The starting design is a 90-residue minibinder against 50S ribosomal protein L30 from Candidatus Woesearchaeota, and it sits on the target mainly through its first two helices and the loop between them. Nothing here has been assayed: the structures and every effect on binding are model predictions.

Target: MADGEDQIAEIKKNLKEDKIVIGTKEVMRELQKGGLSKIFFASNPSAKTEGDISSYARVIGCPTEKLAIPNDELGTVCKKQFFISVVGIKK

Starting binder: SLSKKEKKKMLKTLTEQVPSLVNDDYNMSEERFVDFMKRKHGFTEKEAKIAFKVRKKAYEKKQEILEENPDISDEELKERLIEFLRELLR

The predicted pose of the binder on its target:
Amino acid sequence: MADGEDQIAEIKKNLKEDKIVIGTKEVMRELQKGGLSKIFFASNPSAKTEGDISSYARVIGCPTEKLAIPNDELGTVCKKQFFISVVGIKK
Amino acid sequence: SLSKKEKKKMLKTLTEQVPSLVNDDYNMSEERFVDFMKRKHGFTEKEAKIAFKVRKKAYEKKQEILEENPDISDEELKERLIEFLRELLR
């Protein structure tokens, strides 16, 4: 199963479409509005970030998936100079 | 101690990481951080370990600012953390 490659491809596709929300605070804000269709975590989010977002995502019914790549590599995938632990896909 | 050139490189690199700090997206072990800085930014191991310590001080400064100003905007917090780094690496 090459789901890691499919996950990265999904992120890249949505990044080109300007449908990616980047970062814990931004993802939580959009999640609370019901504006996200899916959330991806890097392999190494803080326990607080993962816990807070997963709890709210479960309440809202927003699926979450955990990537095999860590936050420095996810930052690179999103073409940012900083680390990224979580991204959301806009509805 | 770091040369003026080394401080300038460290300031530039750590300033680029401030959004991760503000967003709590900075979680990384010292070992991985050191390896990342060596591979991506050409730091020596000594420089990378110093950078990790400076990053920890920036995190502590962030907590201090939030304690004093719990409603501070992300943009103002970023600006204050960048200024803190500039002063620390002057």

The binder's first helix runs along the target's Gln81 to Phe83 and reaches Gly23 to Lys25. Its loop hydrogen-bonds to target Thr24, Asn44 and Asn71, while its second helix covers Phe83 and forms salt bridges with Asp72 and Glu73.

## Mutant 1: Gln17 and Asn27

After changing glutamine 17 to serine and asparagine 27 to tyrosine, the binder is predicted to hold on far more loosely than the running best, so far the starting design. Gln17 bonded to the backbone of target Gln81, and Asn27 to Asn44 and Asn71. The mutant has no reliable pose, and neither change can be singled out.

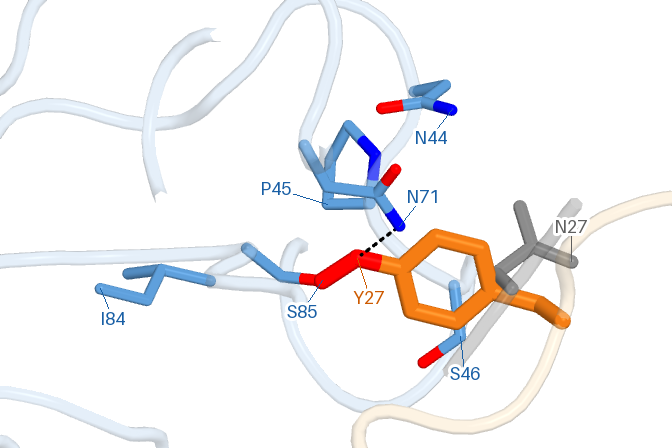
Asparagine 27 to tyrosine near target Asn44, Ser46 and Asn71, with the old side chain gray, the new one orange and target residues blue. Throughout, dashed lines are the polar contacts of just the one model drawn; the description keeps to bonds found in a majority of the models.

## Mutant 2: Asn27

The asparagine 27 to glutamine change is predicted to hurt binding. No dependable pose emerges, but one extra methylene may push the amide past the target Asn44 backbone that asparagine reaches.

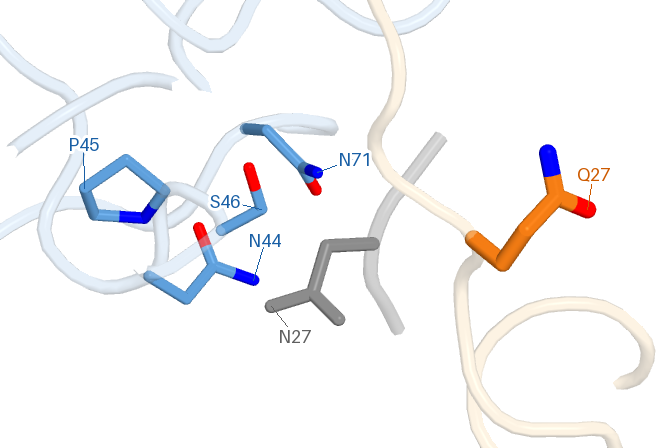
Asparagine 27 to glutamine beside target Asn44, Pro45, Ser46 and Asn71.

## Mutant 3: Asn23

Asparagine 23 to glutamine, in the first helix, seems to help predicted binding a great deal. Asn23 already touched target Gly23, Thr24 and Lys25. Gln23 adds packing on Lys25 and hydrogen-bonds to the backbone from Thr24 through Glu26, so here the extra reach apparently fits. This becomes the running best.

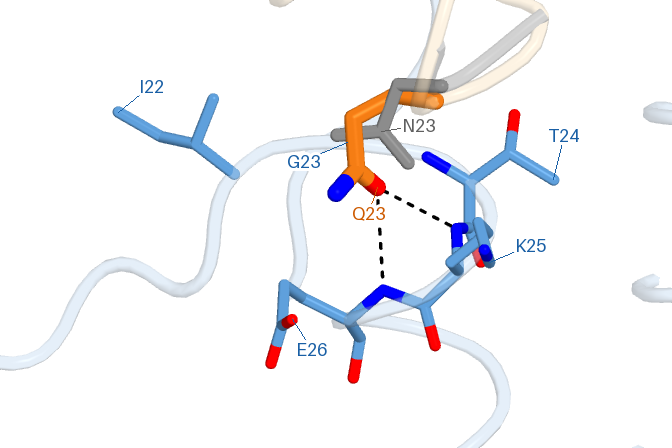
Asparagine 23 to glutamine against target Ile22 through Glu26.

## Mutant 4: Ala51

Alanine 51 to glycine probably makes a better binder, according to the model. Neither version of this third-helix residue keeps contact with the target, so contacts don't explain the gain. Gly51 is carried forward with Gln23.

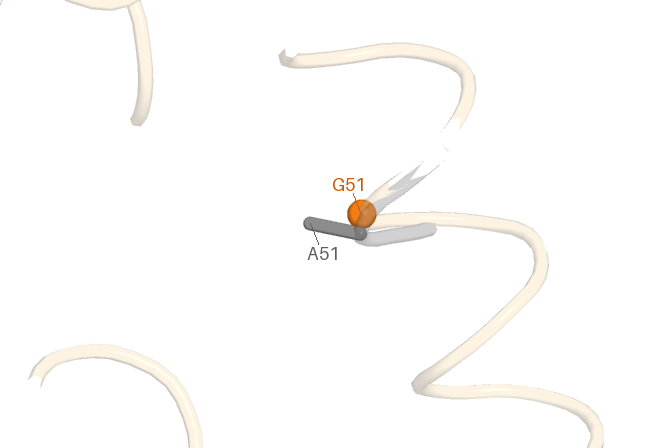
Alanine 51 to glycine, with no target residue close enough to draw.

## Mutant 5: Lys40 and Arg55

There is reason to expect that lysine 40 to arginine with arginine 55 to glycine makes binding much weaker. Arg40 hydrogen-bonds to target Thr76, which lysine only grazed, and position 55 has no steady contact either way. However, binder Asp25 loses its hold on target Gly23 and Thr24. Glycine might loosen the third helix, though the two changes can't be separated.

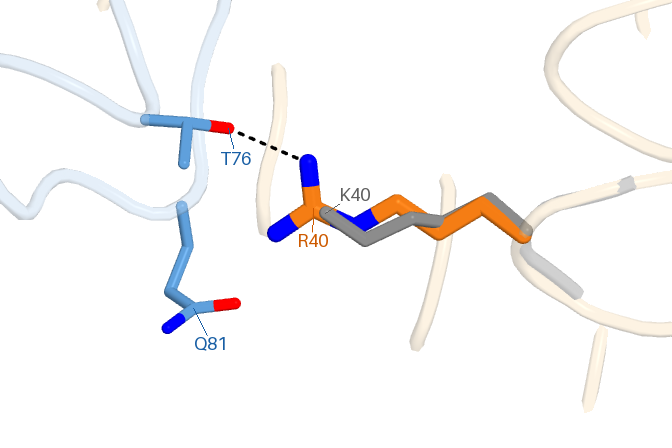
Lysine 40 to arginine near target Thr76 and Gln81.

## Mutant 6: Gln17

Swapping glutamine 17 to leucine is predicted to leave a much weaker binder. In the running best, this glutamine bonds to the backbone of target Gln81 and Phe83 and lies against Phe82 and Phe83. Leucine has no polar side-chain atoms and keeps only the Phe83 packing. Binder Gln23 and Asp25 also shed contacts.

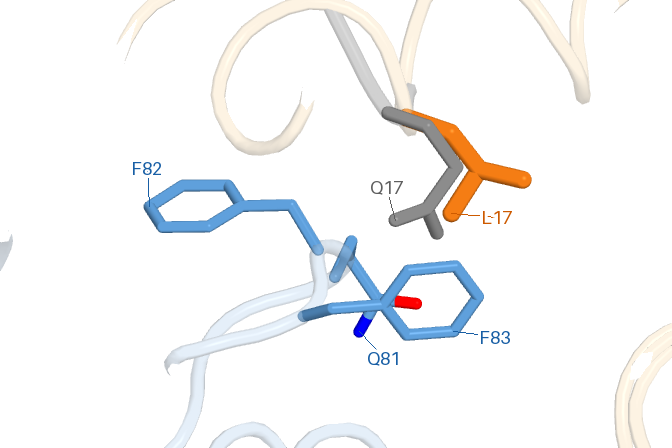
Glutamine 17 to leucine beside target Gln81, Phe82 and Phe83.

## Mutant 7: Asp25 and Asn27

With aspartate 25 to histidine and asparagine 27 to valine, the modelled grip is far looser than that of the running best. These loop residues bonded to target Thr24, Ser85, Asn44 and Asn71. No trustworthy pose remains; plausibly, a ring and a branched hydrocarbon can't replace both small polar groups.

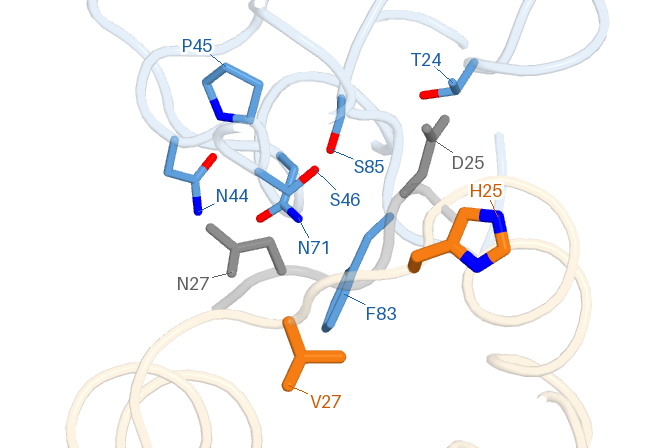
Aspartate 25 to histidine and asparagine 27 to valine, laid onto the earlier design's pose near target Thr24, Asn44, Asn71 and Ser85.

## Mutant 8: Arg55

The arginine 55 to methionine change hurts predicted binding badly. Neither side chain steadily touches the target, yet binder Gln17 loses target Phe83 and Gln23 loses a bond to the Thr24 backbone, while binder Asp24 gains bonds to Thr24. The effect looks indirect, perhaps a shift in how the first helix sits.

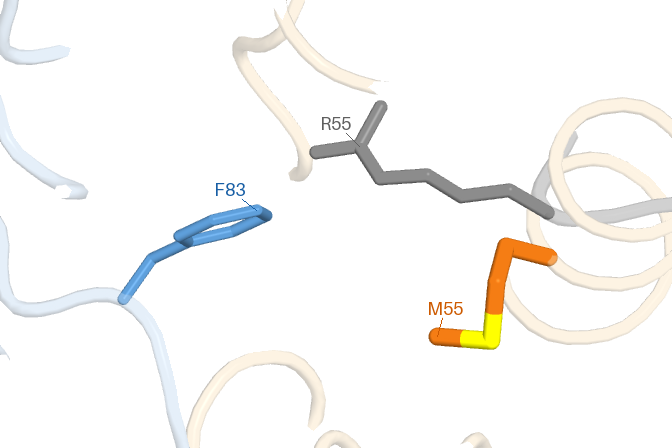
Arginine 55 to methionine near target Phe83.

## Mutant 9: Arg32 and Phe36

Arginine 32 to methionine with phenylalanine 36 to methionine seems very damaging to computed binding. Both second-helix positions keep their packing partners, but Met32 can't form arginine's salt bridges with target Asp72 and Glu73. Binder Gln17 also loses contacts. The missing charge is a reasonable suspect, though it isn't tested alone.

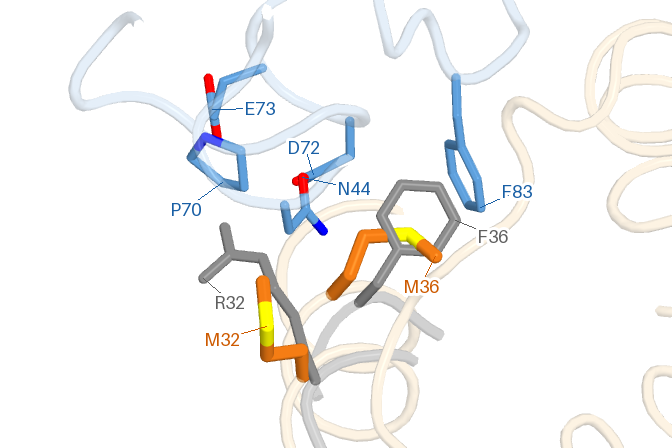
Arginine 32 and phenylalanine 36, each changed to methionine, near target Pro70, Asp72, Glu73 and Phe83.

## Mutant 10: Glu16 and Pro19

Glutamate 16 to lysine plus proline 19 to glycine probably gives a far worse binder in the model. Glu16 rested on target Gln81 and Pro19 on Phe82, and the mutant finds no convincing pose. Either the charge reversal or the loss of proline's rigid ring could contribute.

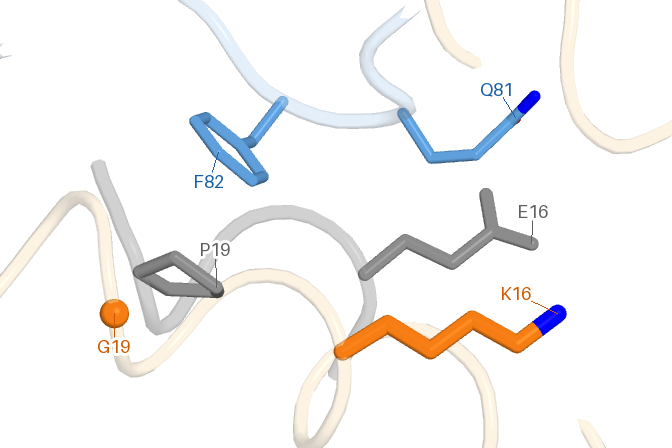
Glutamate 16 to lysine and proline 19 to glycine beside target Gln81 and Phe82.

## Mutant 11: Gln17 and Lys62

Glutamine 17 to leucine together with lysine 62 to arginine is expected to make binding stronger. Leu17 again gives up glutamine's hydrogen bonds, but now lies against both target Phe82 and Phe83. Binder Arg55 joins it on Phe83 and Arg32 packs against target Asp72, although the loop loses some backbone bonds.

Since leucine alone fared badly, Arg62 makes the difference in this background. It merely brushes target Lys25, so how it does so is unclear. Both changes enter the running best.

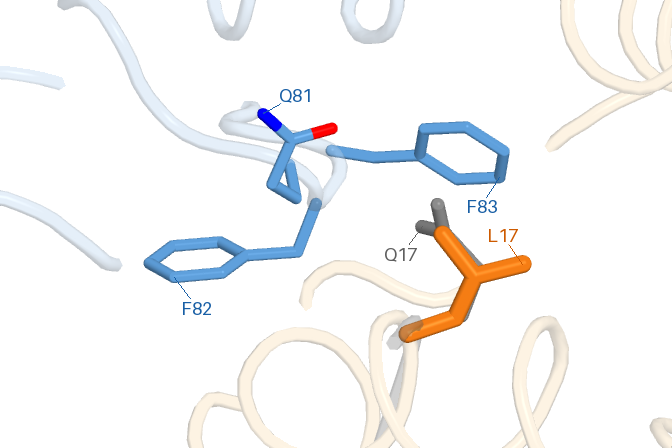
Glutamine 17 to leucine against target Gln81, Phe82 and Phe83.

## Mutant 12: Phe36

Swapping phenylalanine 36 to tyrosine should leave a weaker binder, by prediction. The ring still sits on target Asp72 and Phe83, but binder Arg32 stops packing on Asp72. The hydroxyl gains no hydrogen bond to the target and may crowd this spot.

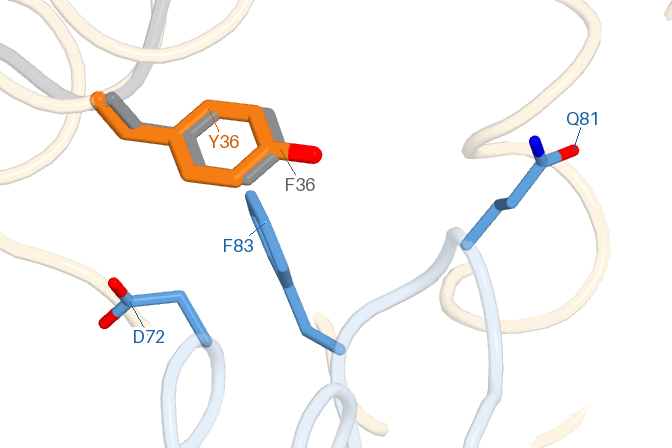
Phenylalanine 36 to tyrosine near target Asp72, Gln81 and Phe83.

## Mutant 13: Asn27 and Val54

After asparagine 27 to glutamine and valine 54 to isoleucine, the binder is modelled as holding on far more loosely than the running best. Gln27 keeps target Ser46 and Asn71 but loses the Asn44 backbone bond and the Pro45 packing. Position 54 has no lasting target contact before or after. This fits the earlier hint that glutamine is too long here, though Ile54 may contribute.

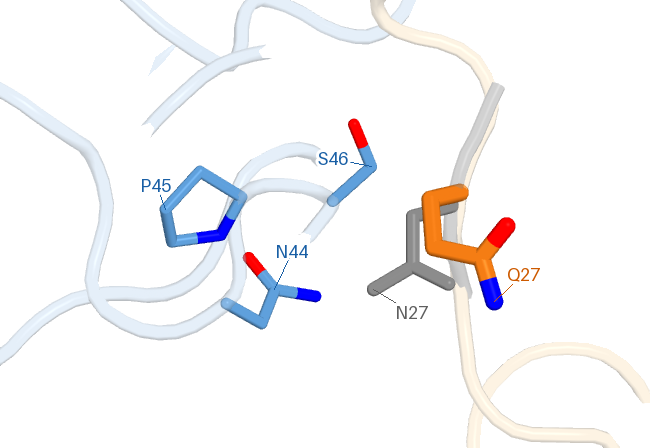
Asparagine 27 to glutamine beside target Asn44, Pro45 and Ser46.

## Mutant 14: Glu16 and Asp24

Changing glutamate 16 to alanine and aspartate 24 to glycine sharply hurts predicted binding. Position 16 only skims target Gln81 and Phe82 either way, and Gly24 loses aspartate's light touch on Thr24 and Thr49. Next door, binder Asp25 lets go of target Ile84 and the Ser85 backbone, possibly because the loop is floppier.

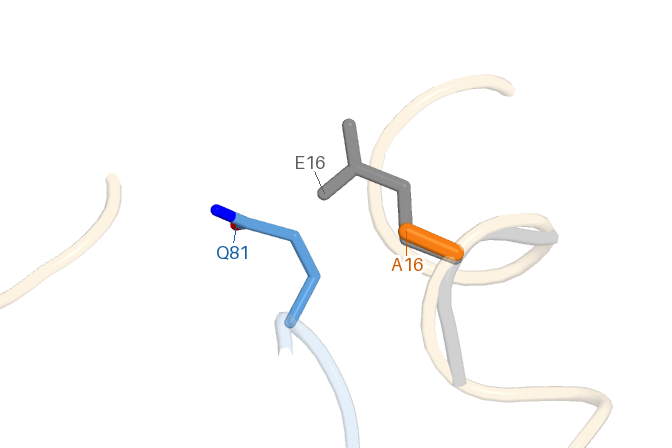
Glutamate 16 to alanine near target Gln81.

## Mutant 15: Lys40

Lysine 40 to histidine seems to hurt computed binding severely. Both residues just graze target Thr76, so the local contact explains little. Farther off, binder Asp25 loses its bond to the target Thr24 backbone and Asn27 comes off Pro45 and Ser46, which gains elsewhere apparently don't offset.

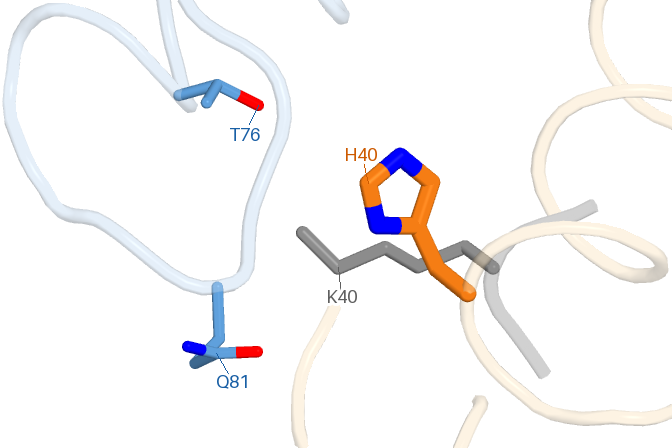
Lysine 40 to histidine near target Thr76 and Gln81.

## Mutant 16: Pro19 and Lys40

Proline 19 to isoleucine with lysine 40 to histidine probably makes a much worse binder, going by the model. The old residues met target Phe82 and, faintly, Thr76; the mutant has no reliable pose. His40 was already costly alone, so this says little about Ile19.

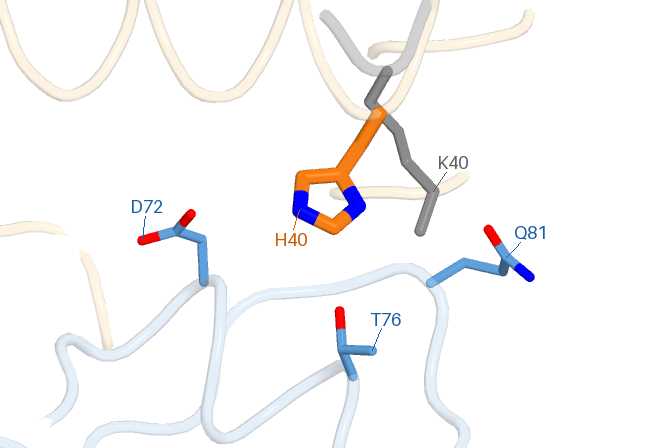
Lysine 40 to histidine, laid onto the earlier design's pose near target Asp72, Thr76 and Gln81.

## Mutant 17: Pro19

There is reason to expect that proline 19 to isoleucine alone makes binding much weaker. Isoleucine still contacts target Phe82, but binder Gln23 loses target Gly23 and Glu26, and Asp25 loses the Thr24 backbone, despite some new bonds nearby. Proline may shape the first helix so that these residues line up.

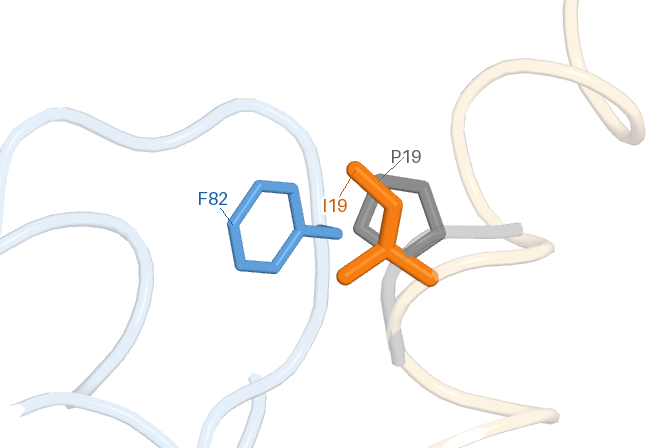
Proline 19 to isoleucine against target Phe82.

## What this target wants

The best design overall is mutant 11, which carries Leu17, Gln23, Gly51 and Arg62. It has a confidently modelled interface and is predicted to bind far better than the start.

Final binder: SLSKKEKKKMLKTLTELVPSLVQDDYNMSEERFVDFMKRKHGFTEKEAKIGFKVRKKAYEKRQEILEENPDISDEELKERLIEFLRELLR

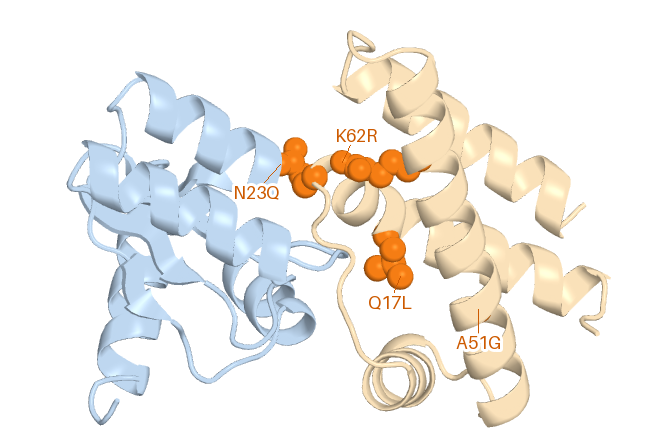
The final complex, with the target pale blue, the binder pale orange and side chains that differ from the start as orange spheres.

The predictions favor covering target Phe82 and Phe83 with nonpolar side chains: binder Leu17, Pro19, Met28, Phe33 and Phe36, with Ser20 bonding to the Phe83 backbone. Leu17 is favored only alongside Arg62. Exposed target backbone suits polar groups of matching length, namely glutamine at binder position 23, aspartate at 25 and asparagine at 27. Target Asp72 and Glu73 suit positive charge, supplied by binder Arg32 and Arg39, while binder Asp74 pairs with target Lys25 and Arg29.

The same predictions argue against lengthening Asn27, adding a hydroxyl to Phe36, or replacing Pro19, Lys40 or Arg55 with the residues tried. Even changes with little direct contact can unsettle the first helix or the loop, so check that their hydrogen bonds to the target survive.